Varying an antibody Fv against a Rickettsia WGR domain

The surface this antibody covered was mostly beta strand, with a few loop residues and a mix of polar and hydrophobic side chains. It belonged to a WGR domain-containing protein from Rickettsia, possibly represented here by a single domain.

Target sequence: MAYYWTKDHKYYRLTTQDNLFGTTDLICSWGTLYSNQGNYKVIHCNSQYEIDTHIKRITKIRKARGYILIHTNKA

Starting Fv: VH: QVQLVQSGAEVKKPGASVKVSCKAFGYTFTSNNIHWVRQAPGQGLEWVGWINPNSGRTRYAQKFQGRVTMTRDTSISTAYMELSRLRSDDTAVYYCARFFYTKDKKLKDYWGQGTMVTVSS VL: DIQMTQSPSSVSASVGDRVTIACQASQSIINQLNWYQQRPGKAPQLLIYKASTLESGVPSRFSGSGSGTDFTLTINSLQPEDFATYYCQQTYTFPGTFGGGTKLEIK

Predicted complex (target, then binder):
Amino acid sequence: MAYYWTKDHKYYRLTTQDNLFGTTDLICSWGTLYSNQGNYKVIHCNSQYEIDTHIKRITKIRKARGYILIHTNKA
Amino acid sequence: QVQLVQSGAEVKKPGASVKVSCKAFGYTFTSNNIHWVRQAPGQGLEWVGWINPNSGRTRYAQKFQGRVTMTRDTSISTAYMELSRLRSDDTAVYYCARFFYTKDKKLKDYWGQGTMVTVSS
Amino acid sequence: DIQMTQSPSSVSASVGDRVTIACQASQSIINQLNWYQQRPGKAPQLLIYKASTLESGVPSRFSGSGSGTDFTLTINSLQPEDFATYYCQQTYTFPGTFGGGTKLEIK
Repeated sequence: MAYYWTKDHKYYRLTTQDNLFGTTDLICSWGTLYSNQGNYKVIHCNSQYEIDTHIKRITKIRKARGYILIHTNKA
Repeated sequence: QVQLVQSGAEVKKPGASVKVSCKAFGYTFTSNNIHWVRQAPGQGLEWVGWINPNSGRTRYAQKFQGRVTMTRDTSISTAYMELSRLRSDDTAVYYCARFFYTKDKKLKDYWGQGTMVTVSS
Repeated sequence: DIQMTQSPSSVSASVGDRVTIACQASQSIINQLNWYQQRPGKAPQLLIYKASTLESGVPSRFSGSGSGTDFTLTINSLQPEDFATYYCQQTYTFPGTFGGGTKLEIK
């Protein structure tokens, strides 16, 4: 599952990853387009409810900050 | 207290199978995955796989796919790892381990004492 | 699989020394790295997770740093109980690959 937003020369990417412990991490990364440098945050989720809650929250923040969703690949 | 207790040492011939048990105490057995990690004598650690004790679902490292089977019996809070078609390079101590995140997002680990499996002609 | 390269394979050091152990991943694992201590004849024990977070009860002389592909474990003012083997493990995705280990020996 992946979400990709842009605003001007900035991006925000959210992906899900099954971690070693059998639960899901949300991998958030952001930075300037076409740069090898950026920031990241990992959110550990113990349930689908936590995953959905964080995705809704992040989507709301990105929209409020003027980001445009370029694409999503829901699993 | 949380404790994982494994079955005793095994000596096997090449081509045989071995089944190691891991009995859980002091917590709800179905709450977290049980991992299996092995260590050949004088060598490093190698992750074998995990089982979800609630669903019975498993994930195995590709190296062991087709030779390892992980099961559990929830009525006795016990996980099992069976390795078939044993080779001399399967000689190792086999550990079970439990990992979980607390409500405060702190990671905790608990390990069994290890089970020596010796494969020799 | 993500390869984990740990160096050095062994270190000889004295009580009170500062020791640094390196771990390199073949691709970015962000900060999803554990460090374990294994004393002879014992199971491994979690020391550090998420690259830099100390497990409960771990002395503050231990620290971890790094993100992406390059990580370090540092032991300040080495104590007699610190002579053990140390392993890194990526926890980003399975299989959860370990480094080859670093044996810390008394000089």

Every structure and binding outcome here was computed, and none was measured. Residues are numbered sequentially along each chain. Each round tested a change against the parent, the best design so far. The starting Fv could not be placed reliably on the target, so its contacts were unknown.

Round 1 made VL I30P, replacing an isoleucine in CDR-L1. The variant was predicted to associate less readily than the parent and was dropped. Proline restricts the backbone and may have distorted the loop, though no dependable pose showed this.

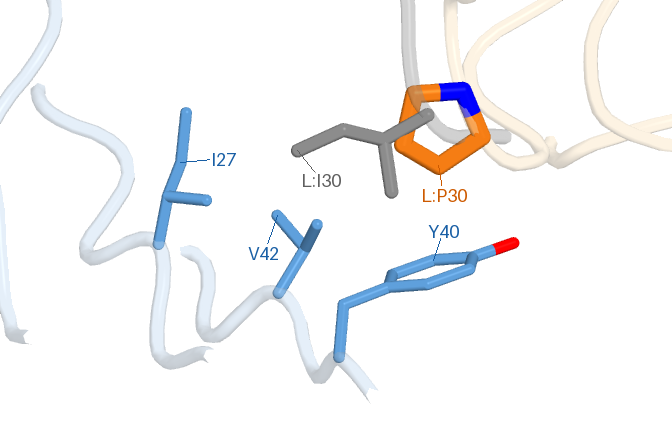
VL I30P, with the old side chain in gray, the new one in orange, and target I27, Y40 and V42 in blue. The close-ups each come from a single predicted structure, whose polar contacts are dashed; the description keeps to bonds found in a majority of the models.

Round 2 exchanged a long, positive side chain in CDR-H2 for a short, neutral one. Once VH R59T was introduced, the predicted interaction weakened, so arginine stayed. The pose remained uncertain and offered no explanation.

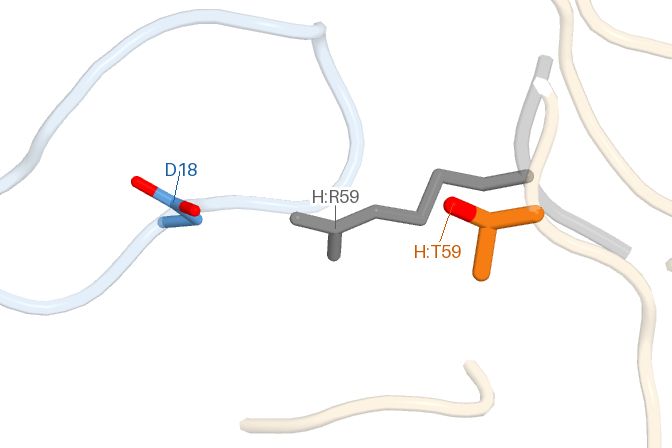
VH R59T, shown with target D18.

Round 3 tried VL G96W, putting the largest side chain where CDR-L3 had none. The computed verdict was neutral, and the parent was retained. The bulk seemed tolerated, but it did not settle how the Fv sat.

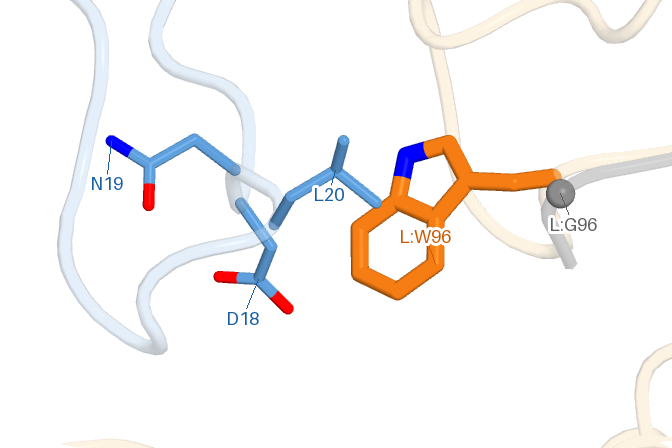
VL G96W with target D18, N19 and L20, the parent laid onto the new pose.

Round 4 added a negative charge to CDR-H1 with VH N33D. The change appeared detrimental to predicted binding and was discarded. Contacts were unresolved, but the two residues are so alike in shape that charge, or the loss of a hydrogen bond donor, was a plausible cause.

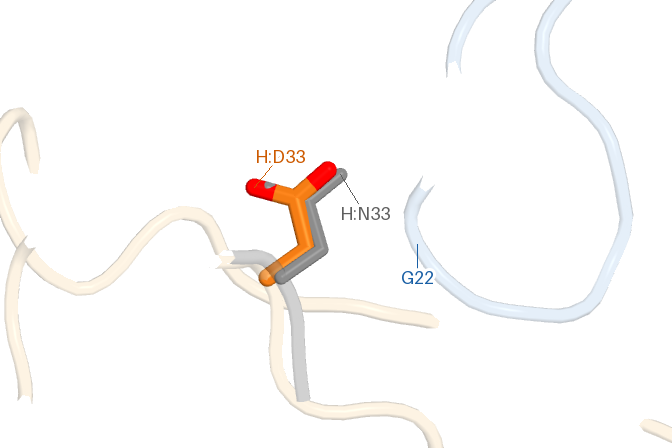
VH N33D with target G22, the parent laid onto the new pose.

Round 5 removed an aromatic ring from CDR-H3 through VH Y101A. This variant was expected to bind less readily, and tyrosine remained. Alanine offers far less packing surface, which may have mattered, although the model was too uncertain to say where.

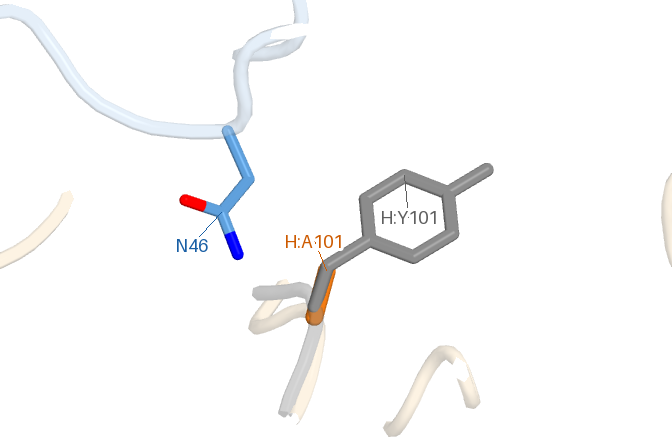
VH Y101A with target N46, the parent overlaid on the new pose.

Round 6 replaced a polar ring in CDR-H1 with an aliphatic side chain. With VH H35L in place, the modelled interaction persisted about as before, still without a clear pose. The parent stood.

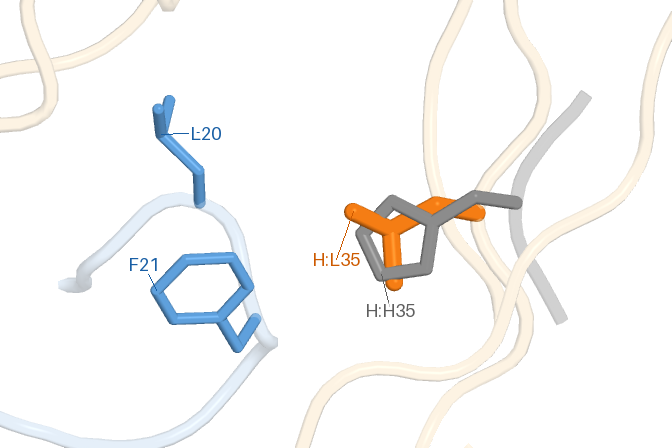
VH H35L, shown with target L20 and F21.

Round 7 tested VH N33M, trading the CDR-H1 amide for a flexible, nonpolar chain. The predicted verdict was neutral, so asparagine stayed. No contacts could be assigned, but methionine also lacks a side-chain donor, suggesting that aspartate's problem had been its charge.

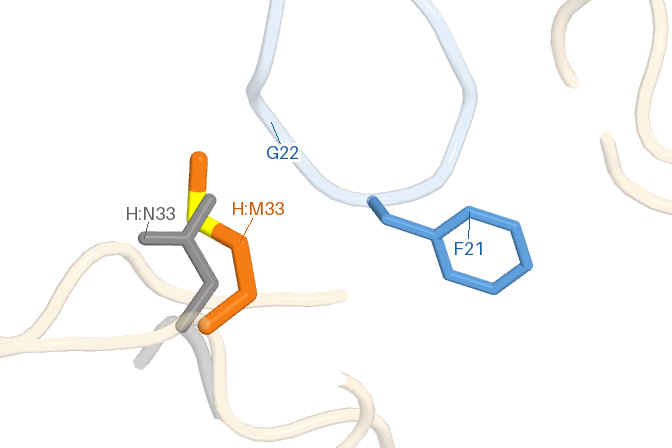
VH N33M, shown with target F21 and G22.

Round 8 turned a charged CDR-H3 residue hydrophobic with VH K105L. This looked harmful to computed binding and was not kept. With the complex poorly defined, the cause stayed open.

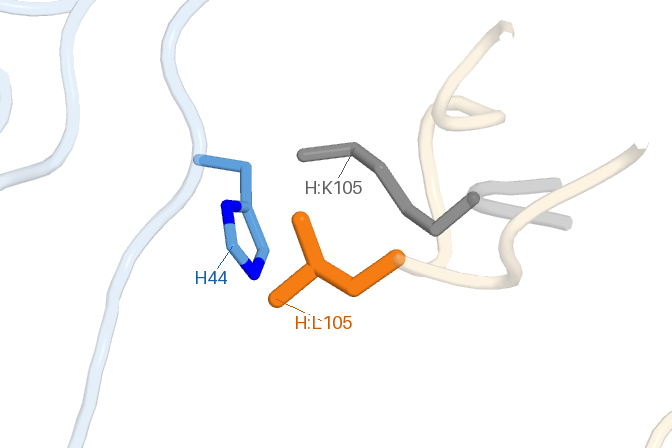
VH K105L, shown with target H44.

Round 9 returned to the CDR-H2 arginine with VH R59N. The variant was predicted to associate about as readily as the parent, which remained in place. There was no trustworthy pose, but losing the charge seemed an insufficient explanation for the threonine result. Its branched shape may have contributed.

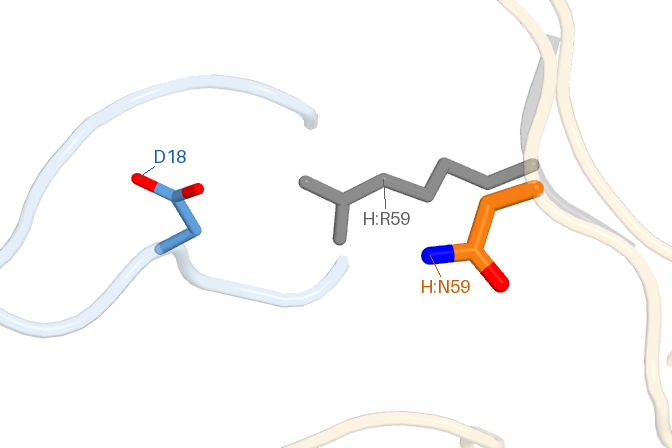
VH R59N, shown with target D18.

Round 10 swapped a threonine in CDR-L3 for the more polar asparagine. Once VL T91N was made, the computed interaction weakened, and the change was set aside. Threonine's methyl group or compact shape may have been useful, though no reliable contacts were available to check.

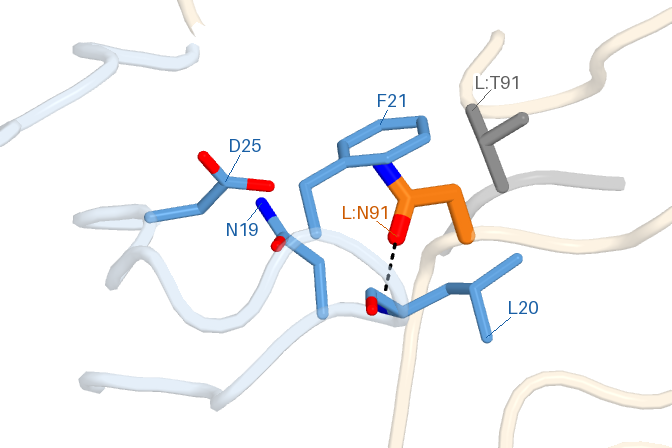
VL T91N, shown with target N19, L20, F21 and D25.

Round 11 put an acid in place of the CDR-L1 isoleucine with VL I30D. The verdict was a predicted loss, leaving the parent unchanged. The placement was again doubtful, but the result hinted that this position preferred a hydrophobic side chain.

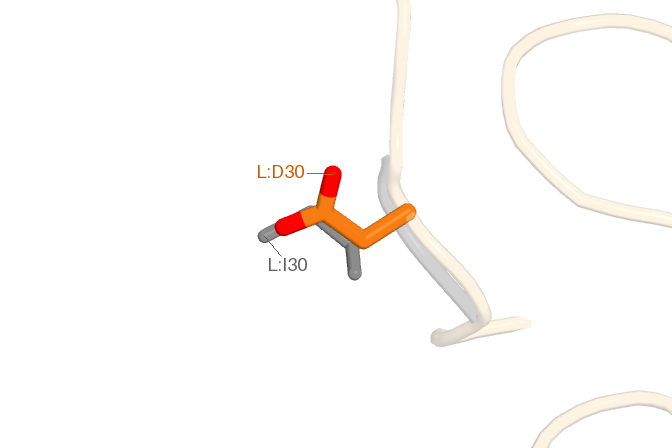
VL I30D, the parent laid onto the new pose, with no target residue near enough to draw.

Round 12 replaced the same isoleucine with its isomer through VL I30L. The change appeared beneficial to predicted binding, and the variant became the parent. The Fv now took a well-defined pose, with VL L30 resting against target Y40. Leucine branches farther from the backbone than isoleucine, which may have let it fit that ring while offering a nonpolar reach that proline and aspartate lacked.

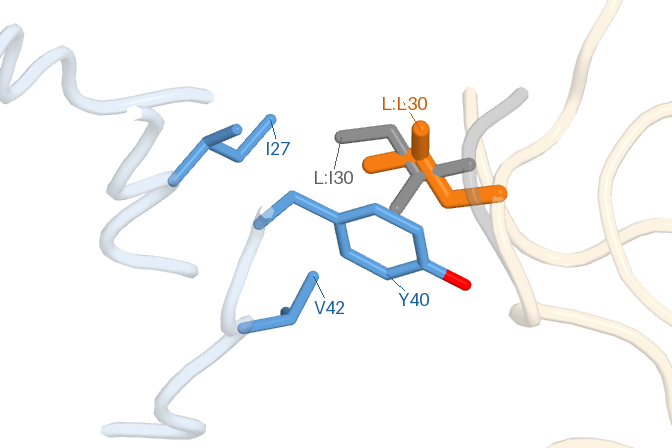
VL I30L, shown with target I27, Y40 and V42.

Round 13 made VH H35F in CDR-H1, where histidine lay against target L20 and F21. The variant was modelled to associate about as readily as the parent and was not adopted. Phenylalanine touched the same residues. Elsewhere, VL T91 gained packing against target L20, while VH W50 lost its hydrogen bond to that residue's backbone, and these shifts may have cancelled out.

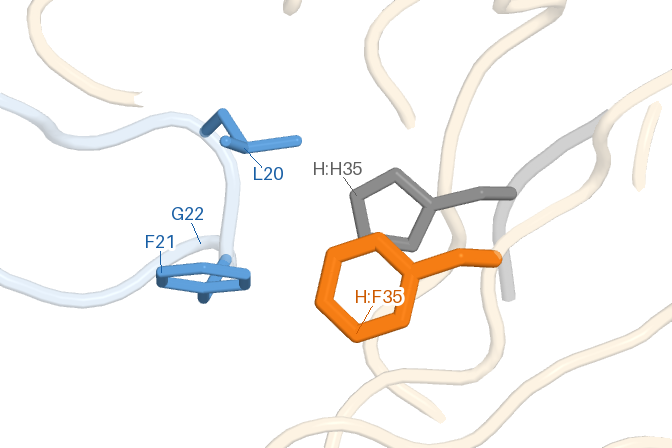
VH H35F, shown with target L20, F21 and G22.

Round 14 tried VL Y92F in CDR-L3. The tyrosine had leaned on target Q17 and I27, with its backbone hydrogen-bonded to Q17. Once the hydroxyl was removed, the predicted interaction strengthened, and the change was carried forward. Phenylalanine kept those contacts, and VL L30 now reached target I27 too. A less polar ring probably allowed snugger packing around that isoleucine.

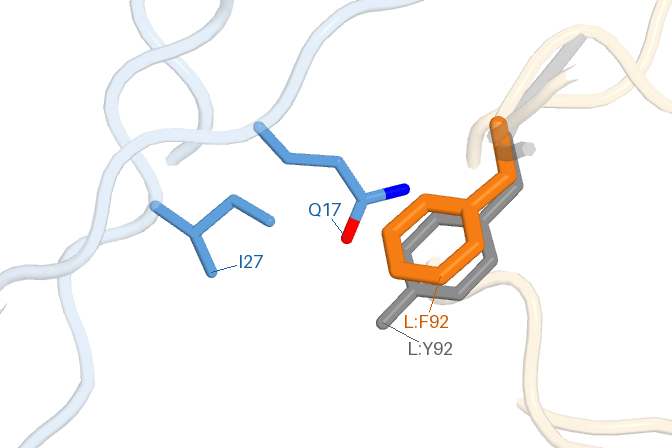
VL Y92F, shown with target Q17 and I27.

Round 15 made VH K105S in CDR-H3, where lysine formed a salt bridge with target E50 and a hydrogen bond to the backbone of target H44. The verdict was a predicted gain, giving a new parent. Serine made no lasting contact with the target, so the contacts did not explain the result. Since leucine had fared worse, albeit in an earlier parent, a small polar residue may simply have suited the loop.

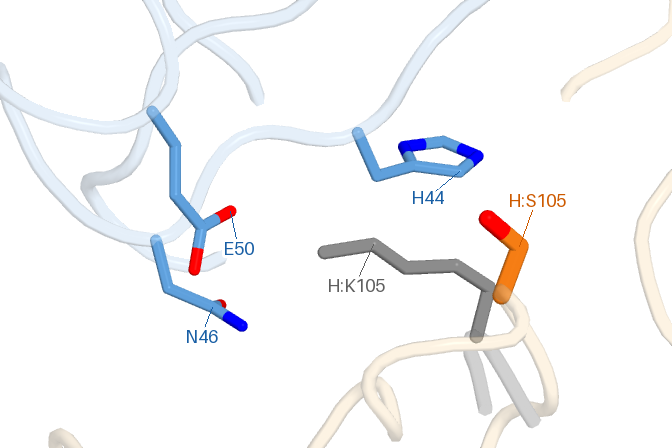
VH K105S, shown with target H44, N46 and E50.

Round 16 tested VL F94Q, at a CDR-L3 phenylalanine that only grazed target L20. The change appeared helpful to modelled binding and joined the parent. Glutamine nestled against L20 and hydrogen-bonded to the backbone of target N19. Its flexible stem and amide tip likely suited a spot where a hydrophobic side chain lay beside an available backbone group.

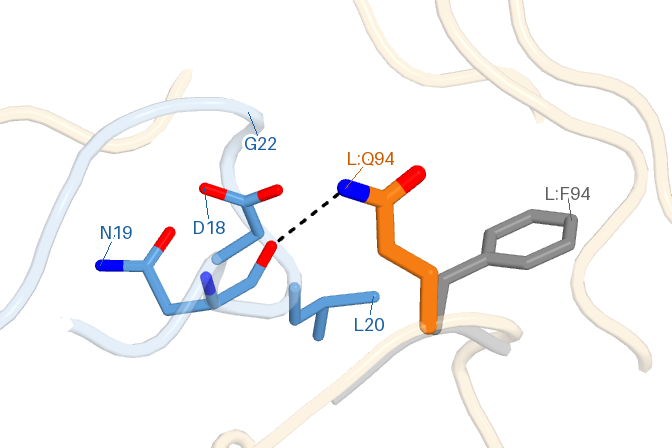
VL F94Q, shown with target D18, N19, L20 and G22.

Round 17 made VL N31M in CDR-L1. The asparagine had sat against target Y40 and hydrogen-bonded to it through its own backbone. The variant was predicted to associate about as readily as the parent, so asparagine was retained. Methionine kept the packing but not the bond, and the hydrogen bonds from VH Y101 to target H44 and from VL S67 to target Y40 also disappeared. Either these contributed little, or methionine's nonpolar contact made up for them.

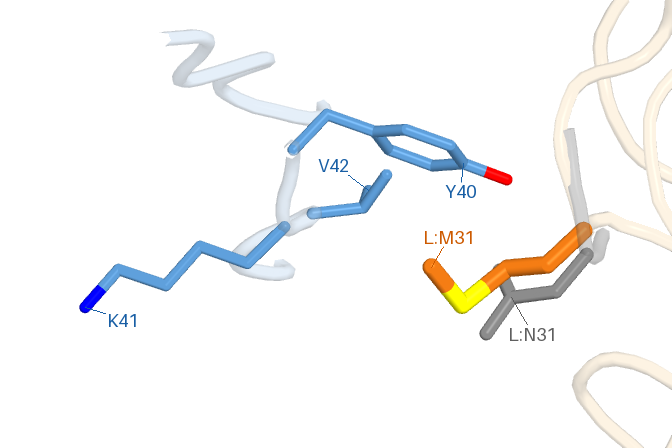
VL N31M, shown with target Y40, K41 and V42.

The best design in the series carried VL I30L, VL Y92F, VL F94Q and VH K105S. It ranked far above the start in predicted binding and had a confidently modelled interface.

Final Fv: VH: QVQLVQSGAEVKKPGASVKVSCKAFGYTFTSNNIHWVRQAPGQGLEWVGWINPNSGRTRYAQKFQGRVTMTRDTSISTAYMELSRLRSDDTAVYYCARFFYTKDSKLKDYWGQGTMVTVSS VL: DIQMTQSPSSVSASVGDRVTIACQASQSILNQLNWYQQRPGKAPQLLIYKASTLESGVPSRFSGSGSGTDFTLTINSLQPEDFATYYCQQTFTQPGTFGGGTKLEIK

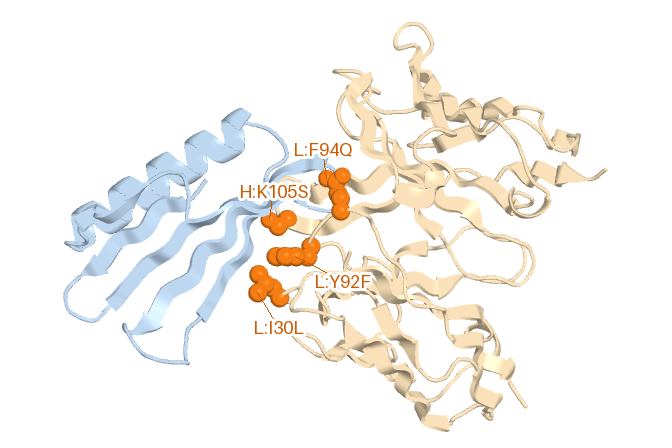
The whole final complex, with the target in pale blue, the Fv in pale orange and the side chains that differ from the start as orange spheres.

The predictions favored a binder that surrounded the target's loop residues L20 and F21 with aromatic and other uncharged side chains. VH W47 and VL Q89 met L20, VH F99, Y101 and L107 met F21, and VH H35 and VL T91 touched both. VH Y101 also hydrogen-bonded to target H44 and, through its backbone, to target N46. Polar partners held the target's backbone, with VL Q94 bonding to N19, VH W50 and the VL T91 backbone to L20, and VH N33 to F21.

On the strands, the models preferred leucine at VL 30, against target I27 and Y40, and phenylalanine at VL 92, against target Q17 and I27. VL N31, Q32, S67 and T93 filled out this patch. Glutamine was favored over phenylalanine at VL 94, and serine over lysine at VH 105, despite the lost salt bridge. VH 35 tolerated leucine or phenylalanine, and VL 31 tolerated methionine.

The predictions argued against proline or aspartate at VL 30, asparagine at VL 91, aspartate at VH 33, threonine at VH 59, alanine at VH 101 and leucine at VH 105. Those comparisons all lacked a reliable pose, so the reasons behind them remained tentative.